Q: A tryptophan on a helix of the target, a GNAT family acetyltransferase from Lachnospiraceae, touches all three CDR loops of the starting nanobody.

The target is: MVIERSWFYHLDHYEYGEAFYGSFRSVYYRLGVEPLKNMHWIPVDEREPHTLRAYVWKGPKAFSTTNEEKSFRDFPYTEEGLEEAVRWIDSQCEDAPPLKLMDE

The starting binder is: QLQLQESGPGLVKPSETLSLTCTVSGGSVSSSKYFWGWIRQPPGKGLEWIGHIIRGEHTFYNPSLENRVTISVDTSKNQFSLKLSSVTAADTAVYYCARSEPGYKDYDHRGQGTLVTVSS

Folding the sequences together gives this model.
Amino acid sequence: MVIERSWFYHLDHYEYGEAFYGSFRSVYYRLGVEPLKNMHWIPVDEREPHTLRAYVWKGPKAFSTTNEEKSFRDFPYTEEGLEEAVRWIDSQCEDAPPLKLMDE
Amino acid sequence: QLQLQESGPGLVKPSETLSLTCTVSGGSVSSSKYFWGWIRQPPGKGLEWIGHIIRGEHTFYNPSLENRVTISVDTSKNQFSLKLSSVTAADTAVYYCARSEPGYKDYDHRGQGTLVTVSS
Repeated sequence: MVIERSWFYHLDHYEYGEAFYGSFRSVYYRLGVEPLKNMHWIPVDEREPHTLRAYVWKGPKAFSTTNEEKSFRDFPYTEEGLEEAVRWIDSQCEDAPPLKLMDE
Repeated sequence: QLQLQESGPGLVKPSETLSLTCTVSGGSVSSSKYFWGWIRQPPGKGLEWIGHIIRGEHTFYNPSLENRVTISVDTSKNQFSLKLSSVTAADTAVYYCARSEPGYKDYDHRGQGTLVTVSS
């Protein structure tokens, strides 16, 4: 296990539409609510369907600029689903090869 | 006592890479307990989080800075570094290195800060 749950936002932060971005070696990841938008101001019973979505891709480019294929998986927007999302990201980081660094 | 000290050039030309180093004394950059991070304050504006690193290999970046940010650790020198590529005048700011605990928003230690000006 190389990814720690304590590094991630707590569950209620994700309803603000802020995604969590991290990386380990060659593996980059993003965790956020899907669709990615601020739903905090929407009453709970009026919110559209949503999940926690984890993306992983090969770095070093950012989510918005990479040409690498992005894999993803959806989880329930619950404390248990958040734990599962972190464990899935951890499984994708196992045996990650080193990032091939550019000059500088 | 834990001390953090920024070092690096105070003047960087547009389109070049801003490069800063934080020297840590009284603690270890390889600690699994702490994020080691960079924040900045542009003139007349609030603090902006740039990114941080834990255990030398786990990096986290402000998405508004896209893929311009690289944070790295040199455990042999007990230092961590920032590289911010393709700078513009908007990157002029006082840059601070800082330490925090995971799960907290506040930094428990911060360096004195170093002004970096992006100018022709």

How should I read this interface?

A: That tryptophan is the target's Trp7, and nearby the binder's CDR2 pairs with a target strand at Ser23. Numbering is sequential along each chain, with no antibody scheme. Structures and outcomes alike are predictions, with no measurements behind them.

Q: The first trial changes the binder's isoleucine 54 to arginine and glutamate 57 to alanine, both in CDR2. Ile54 touches target Trp7, while Glu57 touches target Phe24 and forms a salt bridge with Arg25. Is binding tightened or loosened?

A: Greatly loosened, by the prediction, and no reliable pose emerges. Putting a charge beside Trp7 or removing the salt bridge could each be costly.

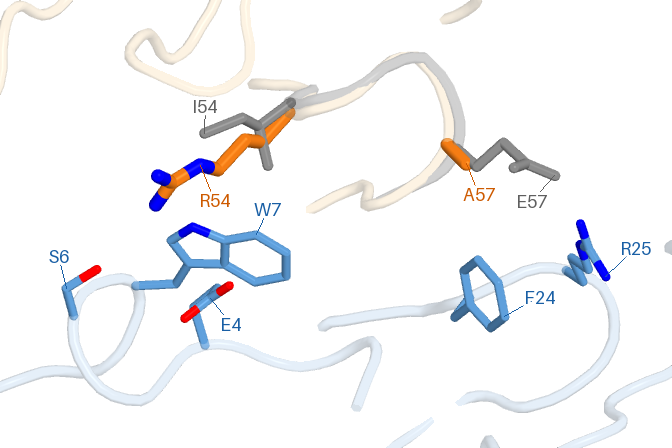
Isoleucine 54 to arginine and glutamate 57 to alanine, overlaid on the earlier pose near Trp7, Phe24 and Arg25, with old side chains gray, new ones orange and target residues blue. Throughout, dashed lines are the polar contacts of just the one model drawn; the text goes by what most predictions agree on, which may be fewer bonds.

Q: Binder Phe35, in CDR1, also rests against Trp7. True or false: changing phenylalanine 35 to isoleucine and isoleucine 54 to tryptophan weakens binding.

A: True, it is predicted to weaken, with the pose uncertain. Both replacements are hydrophobic, so shape around Trp7 may matter too.

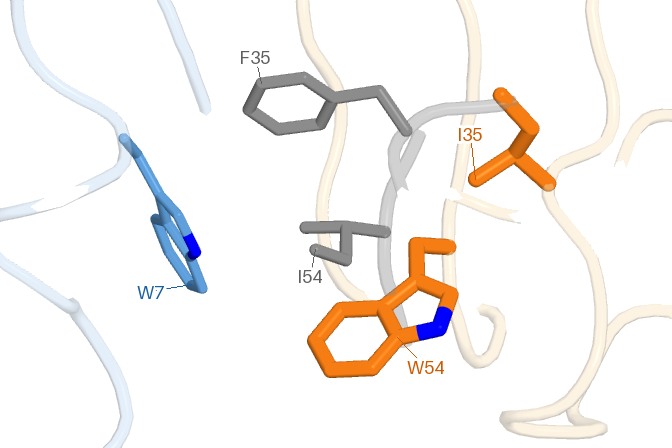
Phenylalanine 35 to isoleucine and isoleucine 54 to tryptophan, beside target Trp7.

Q: His58, in CDR2, touches target Val2, Trp7 and Phe24 and hydrogen-bonds to Val2's backbone. Would histidine 58 to phenylalanine strengthen the grip?

A: No, the predicted grip is much weaker, with no dependable placement. Phenylalanine keeps a ring but cannot make that hydrogen bond, which may explain the loss.

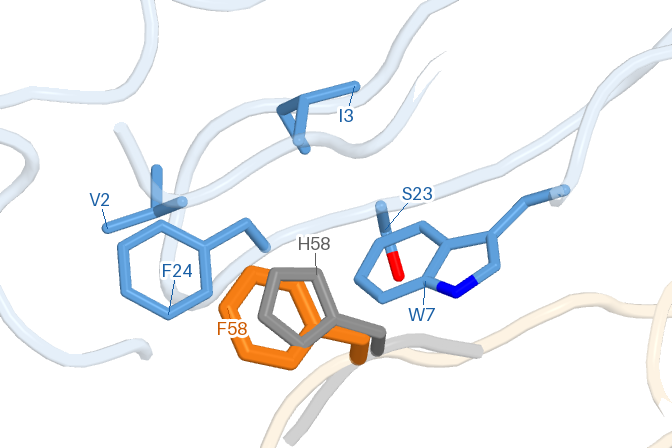
Histidine 58 to phenylalanine, near target Val2, Trp7 and Phe24.

Q: Binder Phe35 and CDR3's Pro102 both touch Trp7. Do phenylalanine 35 to tyrosine and proline 102 to leucine make a better or a worse binder?

A: A much worse one, as modelled. Without a trustworthy pose, the effects of the added hydroxyl and the altered loop cannot be told apart.

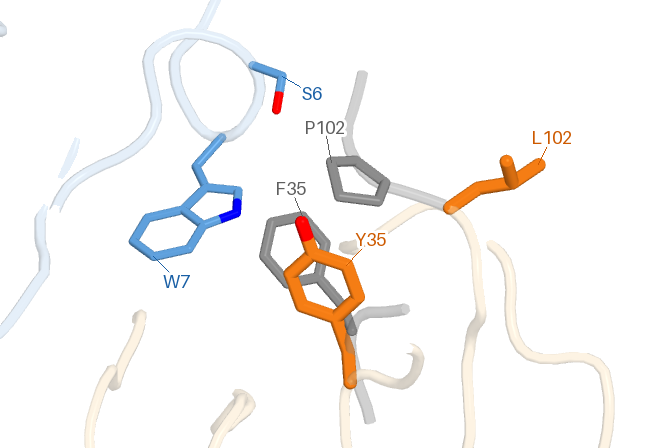
Phenylalanine 35 to tyrosine and proline 102 to leucine, near target Ser6 and Trp7.

Q: Next come serine 32 to aspartate and threonine 59 to isoleucine. CDR1's Ser32 has no lasting target contact, while CDR2's Thr59 hydrogen-bonds to target Ser23 through both backbone and side chain. Is the hold reduced?

A: No, the predicted hold is firmer, and this becomes the running best. Asp32 has no lasting contact either, and Ile59 bonds to Ser23 through its backbone alone. Isoleucine may suit the strand pairing, though this trial cannot separate the changes.

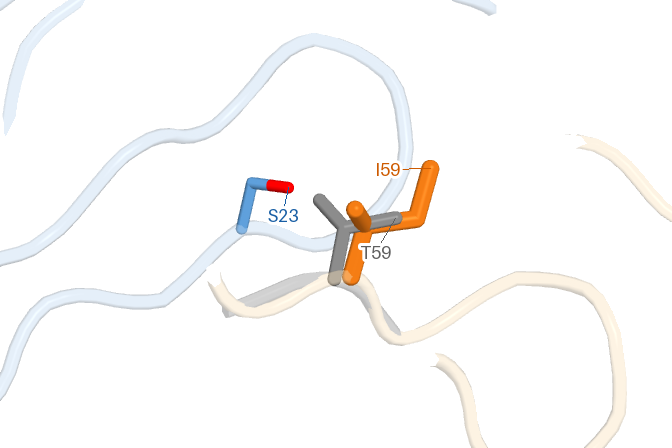
Threonine 59 to isoleucine, beside target Ser23.

Q: On that design, glutamate 57 to glutamine alters the residue touching target Phe24 and Arg25. Does binding tighten or loosen?

A: It is predicted to loosen sharply, leaving no clear pose. Glutamine is similar in size but neutral, which suggests the salt bridge matters.

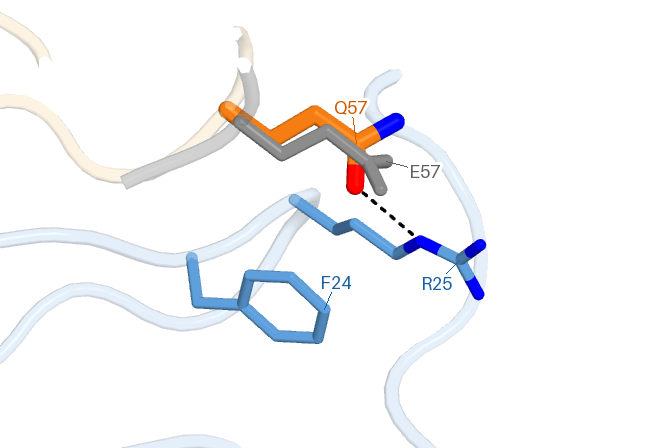
Glutamate 57 to glutamine, beside target Phe24 and Arg25.

Q: True or false: isoleucine 54 to arginine with histidine 58 to aspartate, replacing two neighbours of Trp7, gives a weaker binder.

A: True, far weaker in the prediction, and its position is unresolved. Two charges probably suit this largely nonpolar patch poorly.

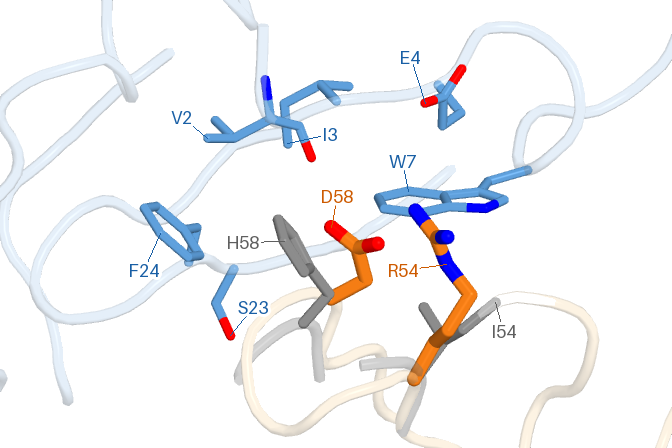
Isoleucine 54 to arginine and histidine 58 to aspartate, overlaid on the earlier pose near target Val2, Glu4, Trp7 and Phe24.

Q: Binder His58 bonds to target Val2, and Ile59 to target Ser23. Would histidine 58 to proline with isoleucine 59 to threonine improve the grip?

A: No, the computed grip weakens greatly, with no convincing pose. Proline removes histidine's hydrogen bond and may distort the strand, though threonine could share the blame.

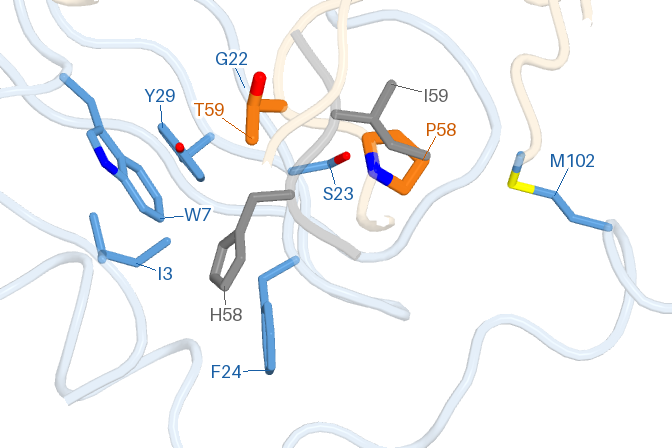
Histidine 58 to proline and isoleucine 59 to threonine, near target Trp7, Ser23 and Phe24.

Q: CDR2's Phe60 lies against target Trp7, Phe20 and Gly22. Is the binder better or worse after changing phenylalanine 60 to leucine?

A: Much worse, by the prediction, and it cannot be placed reliably. Leucine probably fills the space by the target's two aromatic residues less well than a broad ring.

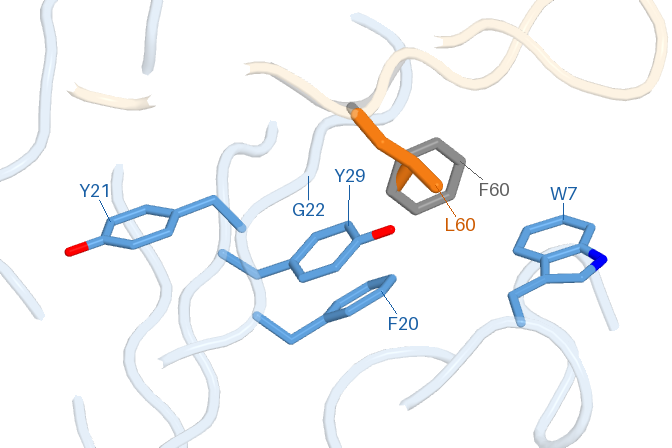
Phenylalanine 60 to leucine, near target Trp7, Phe20 and Gly22.

Q: In the running best, CDR3's Gly103 makes a backbone hydrogen bond with target Ser6. Does glycine 103 to asparagine reduce the hold?

A: No, the predicted hold is much firmer, and the change is carried forward. Asn103 has no consistent target contact, but binder Tyr61 now pairs with target Tyr21's backbone, touches Gly22 and hydrogen-bonds to Ser23. On the binder, Phe35 leaves Trp7, Phe60 leaves Gly22, and Ile59 loses a bond to Ser23 while keeping its backbone pairing. The benefit seems indirect, perhaps a shift that extends the strand pairing.

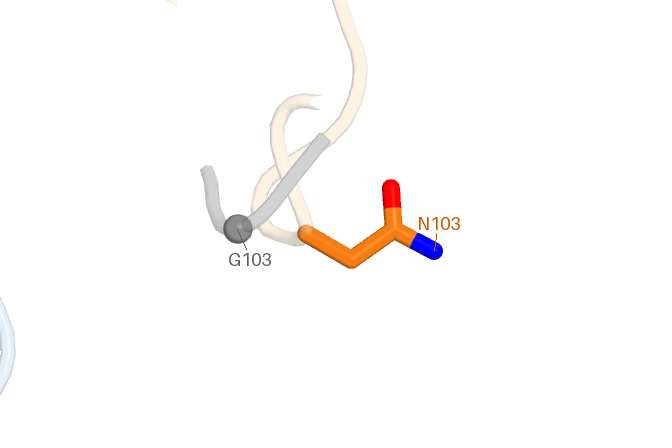
Glycine 103 to asparagine, with the old binder overlaid on the new pose and no target residue near enough to draw.

Q: Binder Glu57 still touches target Phe24 and Arg25. With glutamate 57 to aspartate, is binding tighter or looser?

A: Much looser, as computed. Asp57 keeps the salt bridge and touches Phe24, and the binder's Phe35, Ile59 and Phe60 regain their earlier contacts. However, its Tyr61 loses the Gly22 contact and Ser23 bond. The shorter side chain may pull CDR2 out of position.

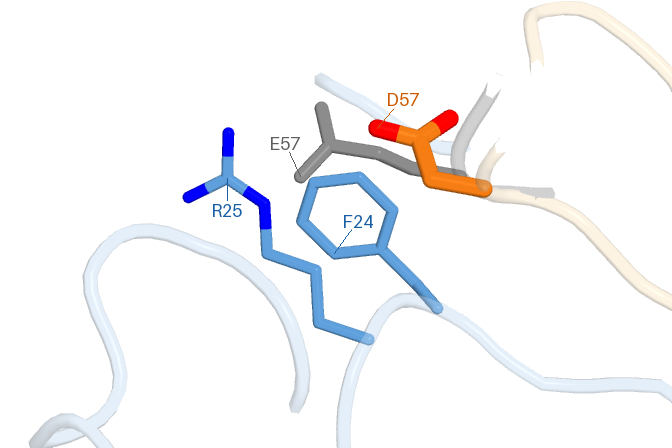
Glutamate 57 to aspartate, beside target Phe24 and Arg25.

Q: True or false: histidine 58 to tryptophan with isoleucine 59 to threonine, at the positions bonded to target Val2 and Ser23, weakens binding.

A: True, predicted binding falls steeply. Trp58 touches target Ile3, Trp7, Phe24 and Cys93 but loses the Val2 bond, while Thr59 adds bonds to target Ser23 and Tyr29. The bulky ring may shift the fit despite these new contacts, but either change could be responsible.

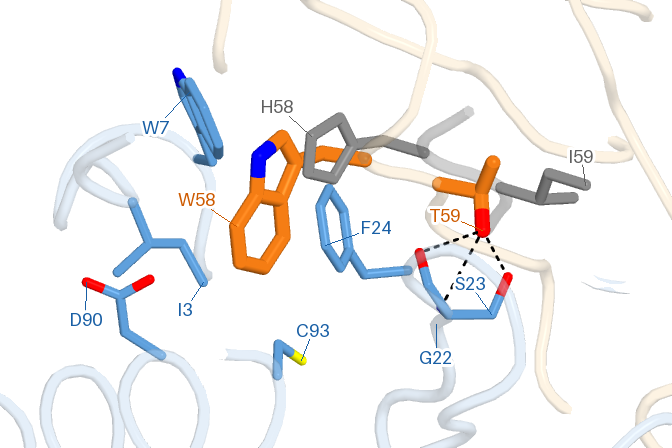
Histidine 58 to tryptophan and isoleucine 59 to threonine, near target Ile3, Trp7, Ser23, Phe24 and Cys93.

Q: CDR2's Arg55 touches target Trp7 and forms a salt bridge with Glu4. Would arginine 55 to glycine, with asparagine 103 to glycine, strengthen the grip?

A: No, the expected grip is far weaker, with no settled pose. Losing the salt bridge plausibly adds to the cost of undoing Asn103.

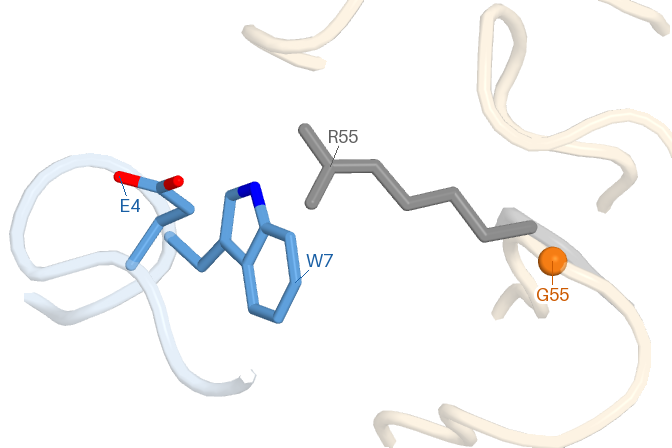
Arginine 55 to glycine, near target Glu4 and Trp7.

Q: Binder Ile54 touches Trp7, while Pro102 no longer has a regular target contact. Do isoleucine 54 to leucine and proline 102 to leucine give a better or a worse binder?

A: A better one, as predicted, and both changes join the running best. Leu54 still touches Trp7, binder Arg55 no longer does, and Leu102 makes no lasting contact. Leucine may fit the tryptophan better, or CDR3 may relax, but the contacts do not say.

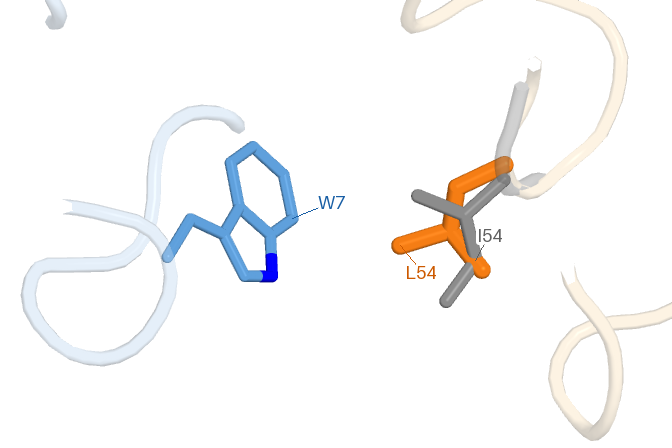
Isoleucine 54 to leucine, beside target Trp7.

Q: Binder Ile59 pairs with the backbone of target Ser23. Does isoleucine 59 to threonine alone reduce the hold?

A: Yes, the modelled hold is greatly reduced. Thr59 adds hydrogen bonds to Ser23, yet binder Tyr61 loses target Tyr21 and Gly22. Isoleucine therefore appears to help, perhaps by supporting the pairing further along the strand.

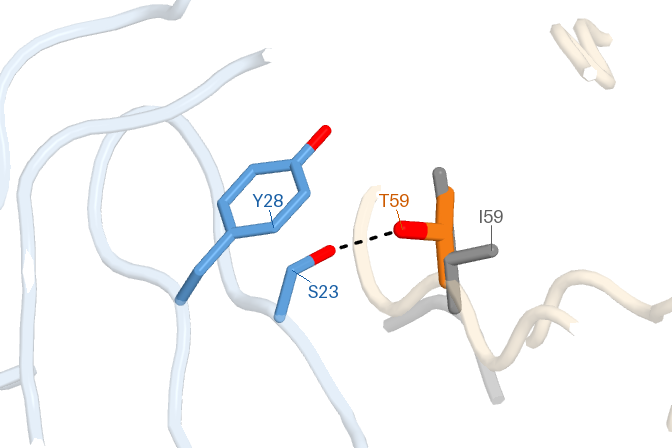
Isoleucine 59 to threonine, near target Ser23 and Tyr28.

Q: With both leucines present, binder Glu57 still meets target Phe24 and Arg25. Does glutamate 57 to aspartate tighten or loosen binding here?

A: It loosens predicted binding greatly. Asp57 keeps those contacts, including the salt bridge, and adds a backbone bond to Arg25, while binder Asn103 reaches Trp7. But binder Tyr61 loses its bonds to target Tyr21 and Ser23 and its Gly22 contact, again suggesting that glutamate's length matters.

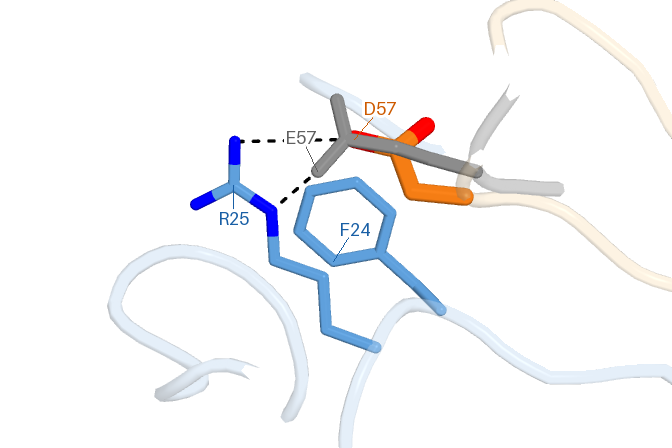
Glutamate 57 to aspartate, with target Phe24 and Arg25.

Q: Which design is best overall?

A: The one combining serine 32 to aspartate, isoleucine 54 to leucine, threonine 59 to isoleucine, proline 102 to leucine and glycine 103 to asparagine. It is predicted to bind far better than the start, with a confidently modelled interface.

Its sequence is: QLQLQESGPGLVKPSETLSLTCTVSGGSVSSDKYFWGWIRQPPGKGLEWIGHILRGEHIFYNPSLENRVTISVDTSKNQFSLKLSSVTAADTAVYYCARSELNYKDYDHRGQGTLVTVSS

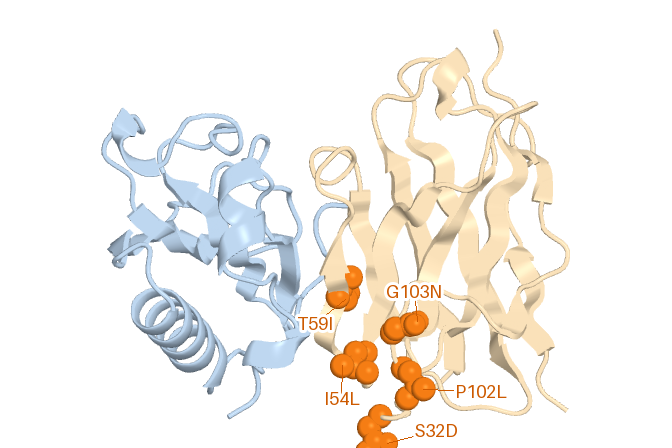
The whole final complex, with the target pale blue, the binder pale orange and side chains that differ from the start as orange spheres.

Q: What does this target want from a binder?

A: The predictions favor a CDR2 that surrounds target Trp7 and pairs with the target strand from Tyr21 to Ser23. Around the tryptophan, they favor an aliphatic residue such as leucine at binder position 54, a hydrogen-bonding histidine at 58 and an aromatic ring at 60. Salt bridges flank these, from binder Arg55 to target Glu4 and from binder Glu57 to target Arg25. The binder's Ile59 and Tyr61 carry the strand pairing, apparently helped from a distance by Asn103.

They disfavor neutralizing or shortening Glu57, replacing His58, shrinking Phe60 and restoring Thr59. Designs with arginine at 54 or a replacement for Phe35 also fare poorly, though always alongside another change. Extra local hydrogen bonds do not appear to compensate for disturbing Tyr61's fit along the strand.